# Reading a nanobody interface, swap by swap

The starting design is a nanobody that sits against a strand and a neighboring helix of a NifU-like N terminal domain-containing protein from Halomonas. All structures here are computed rather than measured, so every effect on binding is a prediction.

Target: MTRPEALTRTLRLPDCLERGLRTRRAPPLPHLGEWVEMPQGLRARFSVAIRDDALADVRFEATPCATLVAYCQALAEHETERPLHATPGLDAKGLANLLHGVPPIRQGRAILAVAALRAALKMTTKEPSP

Starting nanobody: QLQLVETGGGLVKPGGSLRLSCVVSGFPISNLAMAWVRQAPGKELEWVSTIDVPEMLLYYEDSVRGRFTISTDNAKNTLYLQMSSLKPEDTAVYYCARANPEGPRNIGLFGPWGQGTQVTVSS

Here is the predicted structure of the unmutated complex.
């Protein structure tokens, strides 16, 4: 019996939350970004590993709030294997559009997740210089 | 033109608390990134904390994380630094400055700056 594939193009909050709760305690990767925070104690930090000018692995630590963990996990999954310089990374609007099931009042937490990943990427990026 | 005035410094015992204020005039802080930077006697400037007000993003130097809280009151155009669990090594002149969201800890990108307020943590 074959299940429909109708949901494969977008991510749902409960699925990302479940995976994110499992992975958010993994040890940091070598390129560790700074903590980025929002009011009321929300914080996240990413770490990344690079191979062949692409993100080989993406990990995070975050306040255990359902929405934030889900955004961080969805972002990590989307960005893993992305060529660092060939394509732009996902922005906060793109992340909010990717993850379904987040109430609008909480969609701003995509900003925190994206800012935290970008901080880790600054620890890896050596811009070409003449 | 953008002007910044810090107040709230003083003498406090270890473990004590102080709240620093930075009154901003000339531009709404709701559109700015703002920072606190400190300088102990004879030492280099050390970044303390940044708030990107439009995005509501907060950044802290590791040694102050959990003890200091950066915040704003946009209606009063005022930046705050709530300091608690103060230590002698927190003794410094504290400056507020306009920050840059592209380099929130990069003090070379900051400016303009306030005149500073002295914080002394001593028995």

Numbering runs sequentially along each chain, with no antibody scheme. In the nanobody's CDR2 loop, L57 nestles among target residues V36, M38, I111, L112 and A115, while L58 forms a backbone-to-backbone hydrogen bond with target E37. Framework residues Y60 and R65 also meet E37, the latter through a salt bridge. In CDR3, R105 pairs with target E34, and the backbone of E102 hydrogen-bonds to target K122.

## CDR2 and the hydrophobic patch

The first mutant, L57M, ranks lower than the start. Leucine fits against the target's hydrophobic patch, whereas the methionine version cannot be placed reliably. Methionine is also nonpolar, so leucine's branched shape may be what matters.

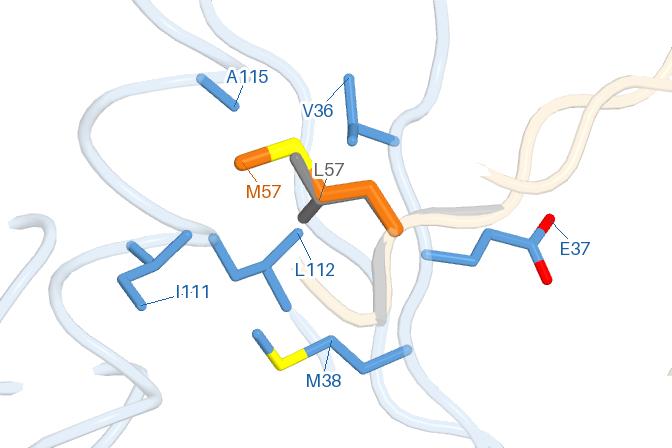
L57M is laid onto the earlier pose near target V36, M38, I111, L112 and A115, with the old side chain gray, the new one orange and target residues blue. Throughout, dashed lines are the polar contacts of just the one model drawn; only those that persist from model to model count as bonds in the text.

With M56L/L58K, predicted binding is weaker. Originally, binder M56 rests on target P39 and binder L58 lies along target E37, M38 and P39. The mutant's position is uncertain. Lysine might seem a good partner for E37, but it may cover this partly nonpolar stretch poorly. Either swap could be responsible.

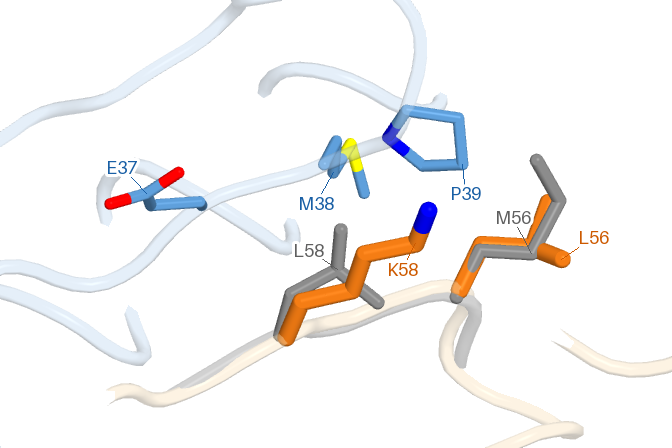
M56L/L58K is overlaid on the earlier pose beside target E37, M38 and P39.

M56I/L57W ranks lower, leaving the start as the working design. The old side chains touch target P39 and the hydrophobic patch, and no dependable model shows where the new ones go. Tryptophan may be too bulky, although its effect cannot be separated from the isoleucine's.

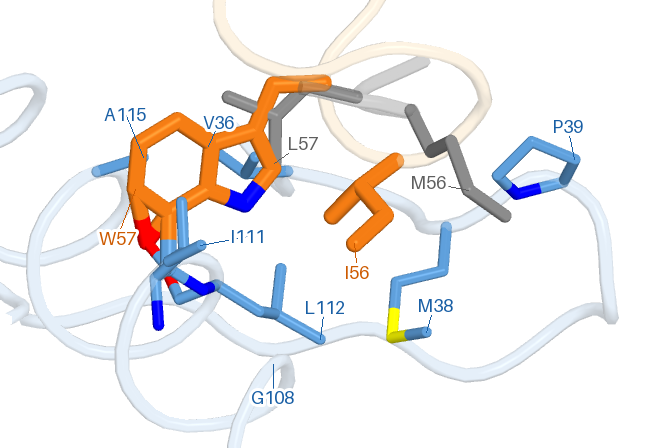
M56I/L57W is shown with target V36, M38, P39, I111, L112 and A115.

## CDR3 and the edges of the patch

G103E/P104Y ranks higher and becomes the working design. Binder G103 has no consistent contact, and P104 only grazes target E34. After the swaps, E103 forms a salt bridge with target K122, while Y104 hydrogen-bonds to target E34 and rests against both it and A119. Tyrosine's hydroxyl and ring suit this mixed polar and nonpolar surface, but either swap could supply the gain.

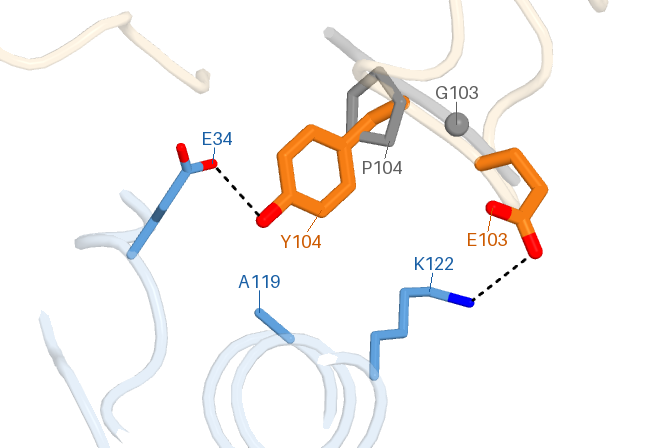
G103E/P104Y is shown with target E34, A119 and K122.

Y59L makes predicted binding far weaker. In the working design, this CDR2 tyrosine leans on target V36 at the edge of the patch. With leucine, the nanobody has no convincing placement, which suggests that the ring provides support a smaller side chain cannot.

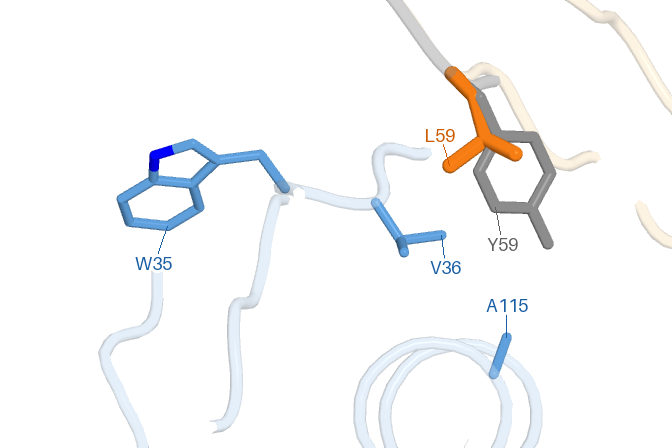
Y59L is laid onto the earlier pose near target W35, V36 and A115.

E103Y strengthens predicted binding and is carried forward. The salt bridge to target K122 gives way to a ring lying against K122, E127 and P128, and binder N106 gains a hydrogen bond to the backbone of target P128. Lysine has a long hydrocarbon stem beneath its charge, and broad packing here appears to be worth more than the ion pair.

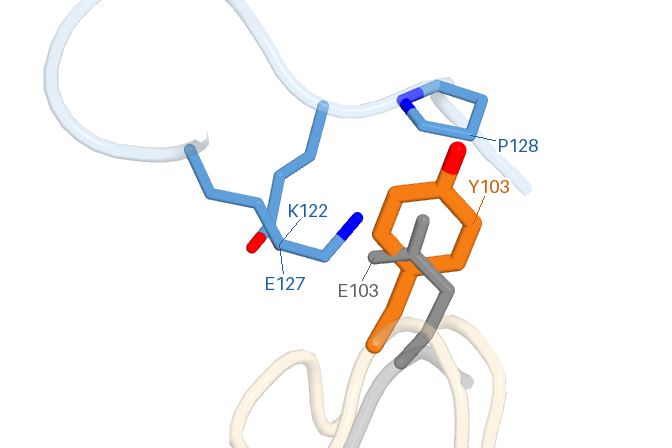
E103Y is shown with target K122, E127 and P128.

## CDR2 and CDR3 together

L57M/N106H ranks far lower than the working design. It replaces both the leucine in the patch and an asparagine that hydrogen-bonds to target E127 and the P128 backbone. The resulting complex is too uncertain to read. Since L57M was unfavorable alone, it probably contributes, while the histidine's share is unknown.

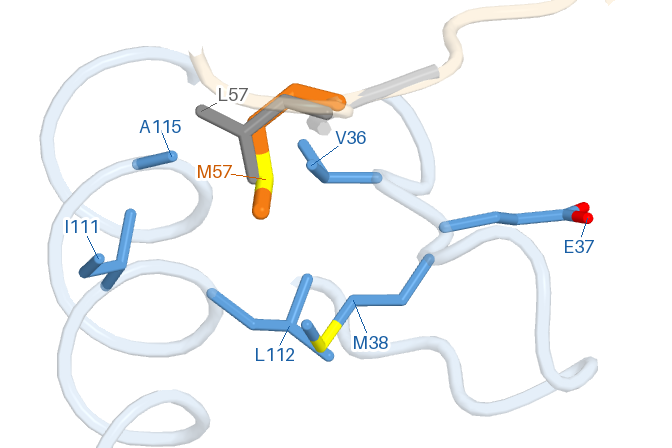
The L57M swap is shown among target V36, M38, I111, L112 and A115.

E55Y/E102D/G108R ranks far higher, and all three swaps enter the working design. Y55 touches target I111 as the glutamate did, and D102 keeps the backbone hydrogen bond to target K122. R108 rests on target P130, which glycine only brushed, and binder Y104 regains packing against target E34. Removing a charge beside isoleucine and reaching the target's C-terminal tail are both plausible benefits, but no single swap can be credited.

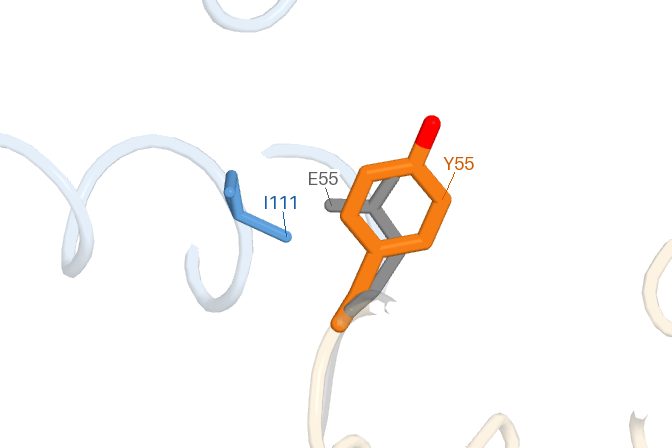
The E55Y swap is shown beside target I111.

## CDR2 along the strand and helix

For L58W, predicted binding is far weaker. Tryptophan keeps leucine's backbone hydrogen bond to target E37 and lies along the same E37, M38 and P39. These contacts do not explain the drop.

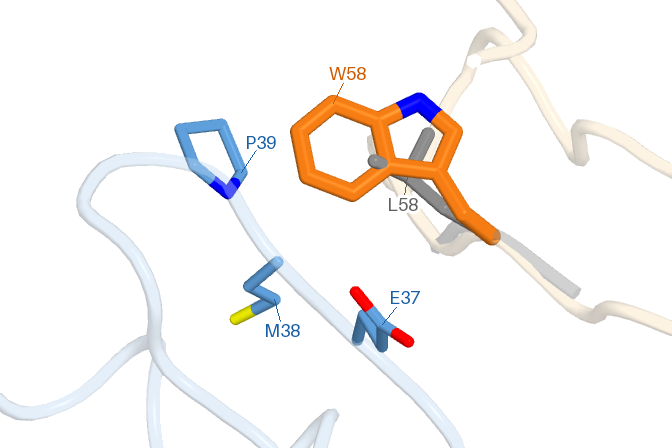
L58W is shown against target E37, M38 and P39.

Y55L ranks about level with the working design, so tyrosine stays. Both side chains touch target I111, suggesting that this contact does not need an aromatic ring.

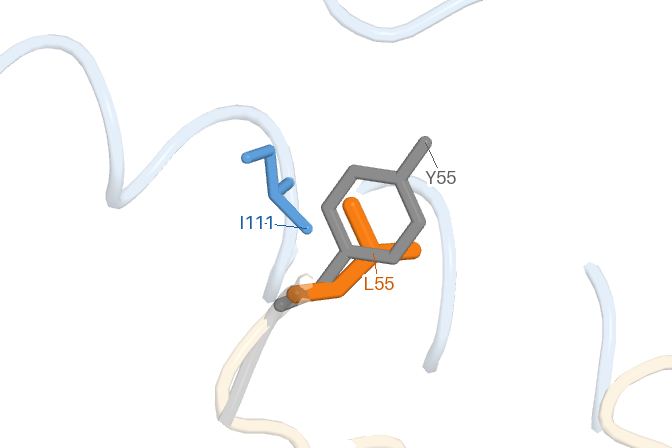
Y55L is shown next to target I111.

Y55T leaves predicted binding essentially unchanged and is not adopted. Even the small threonine reaches target I111. Three quite different uncharged residues perform alike here, so size seems to matter little.

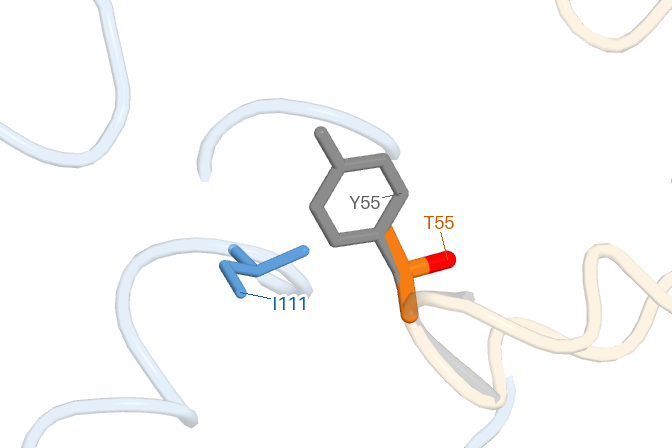
Y55T is shown next to target I111.

The pair Y55L/L57R ranks far lower. In the working design, Y55 touches target I111 and L57 sits among target M38, I111, L112 and A115, but the mutant has no trustworthy placement. Because Y55L alone is neutral, arginine is the likely cause, presumably because burying a charge among nonpolar residues is costly.

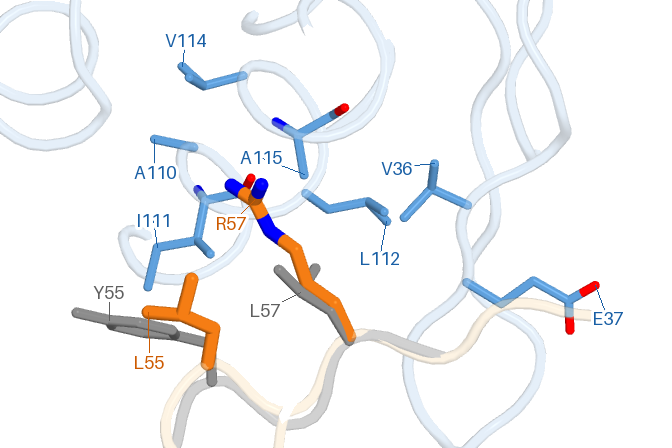
Y55L/L57R is overlaid on the earlier pose near target V36, I111, L112 and A115.

Predicted binding is also far weaker with L57G. Glycine removes the side chain that fills the patch, and the model no longer settles on a clear arrangement. Lost packing and a more flexible loop could both contribute.

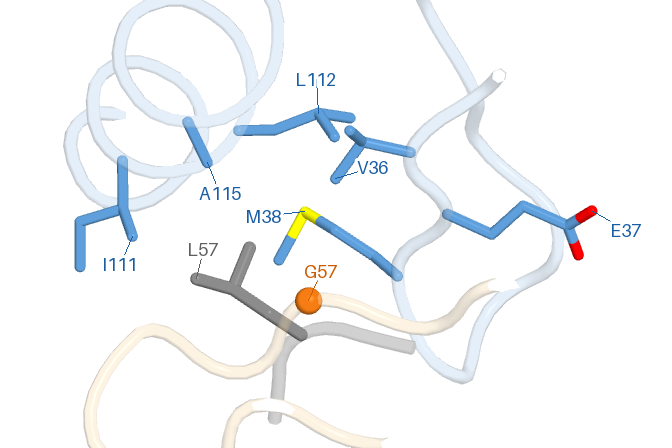
L57G is shown with target V36, M38, I111, L112 and A115.

## Around the target's helix and tail

Y104K/N106Y ranks far lower. K104 makes no lasting contact where tyrosine engaged target E34 and A119. Y106 merely skims target P128, S129 and P130, in place of asparagine's hydrogen bond to E127. Binder Y59 picks up a contact with target E34, apparently too little to compensate. Both swaps lose interactions, so neither can be singled out.

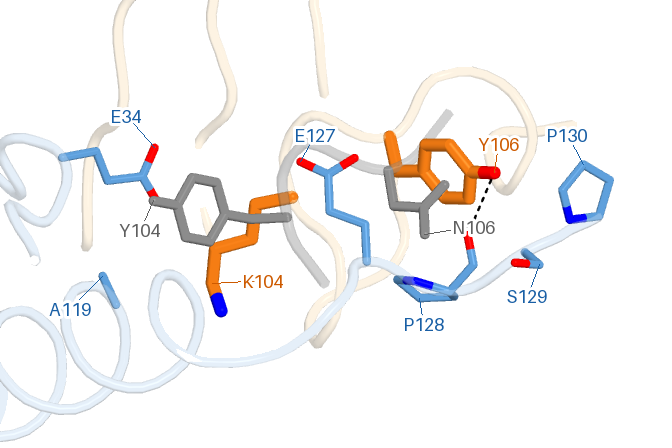
Y104K/N106Y is shown with target E34, A119 and E127 through P130.

L57P gives much weaker predicted binding. Proline still touches target M38, I111 and A115 but loses leucine's contact with L112. Its short ring probably fills the patch less well and may also constrain the CDR2 backbone.

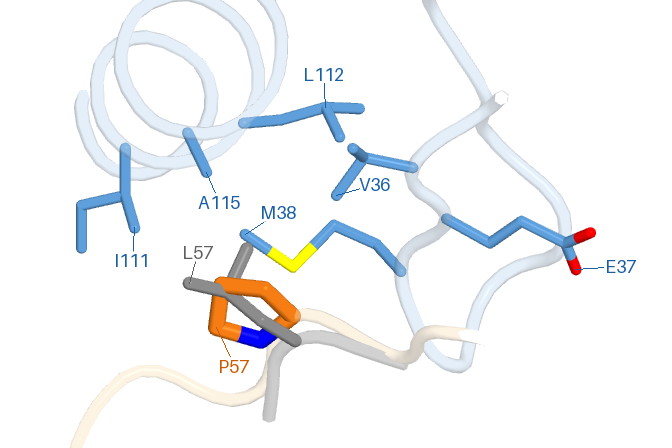
L57P is shown among target V36, M38, I111, L112 and A115.

Y103E/Y104P ranks far below the working design. The tyrosine at 103 lies against target K122, E127 and P128, whereas glutamate hardly reaches K122. At 104, proline only brushes target E34, giving up the hydrogen bond and the A119 contact. Binder R105 also stops packing against target E34. Both swaps restore earlier residues, and the result agrees with the earlier gains in CDR3.

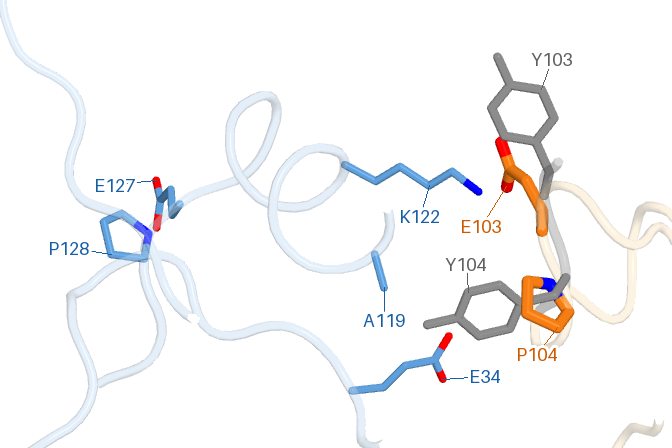
Y103E/Y104P is shown with target E34, A119, K122, E127 and P128.

## The whole interface

The best design carries E55Y/E102D/G103Y/P104Y/G108R. It ranks far higher than the start, and its interface is modeled with confidence.

Its sequence: QLQLVETGGGLVKPGGSLRLSCVVSGFPISNLAMAWVRQAPGKELEWVSTIDVPYMLLYYEDSVRGRFTISTDNAKNTLYLQMSSLKPEDTAVYYCARANPDYYRNIRLFGPWGQGTQVTVSS

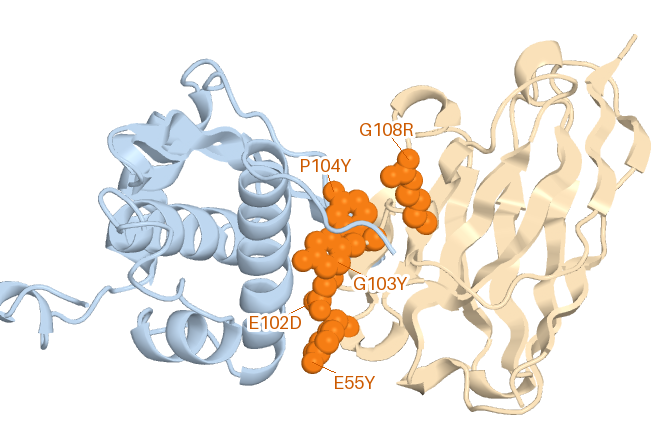
The whole complex shows the target in pale blue and the nanobody in pale orange, with side chains that differ from the start as orange spheres.

The predictions favor a CDR2 built around leucine at 57, seated against target M38, I111, L112 and A115. Every mutant that replaces it ranks lower, whether the substitute is flexible, bulky, charged or small. They also favor keeping binder L58 along the target strand and Y59 on target V36, avoiding tryptophan at the former and leucine at the latter. Binder position 55 is more forgiving, accepting tyrosine, leucine or threonine.

In CDR3, the predictions favor tyrosine at 103 against target K122 and the tail, and tyrosine at 104 against target E34 and A119. Binder N106 hydrogen-bonding to target E127 and R108 resting on target P130 belong to the favored combination, although the evidence for 104, 106 and 108 comes only from combined swaps. The preferred binder keeps its closely fitted hydrophobic center and adds aromatic packing and hydrogen bonds around it, without trading that packing for a charged residue simply because an opposite charge is nearby.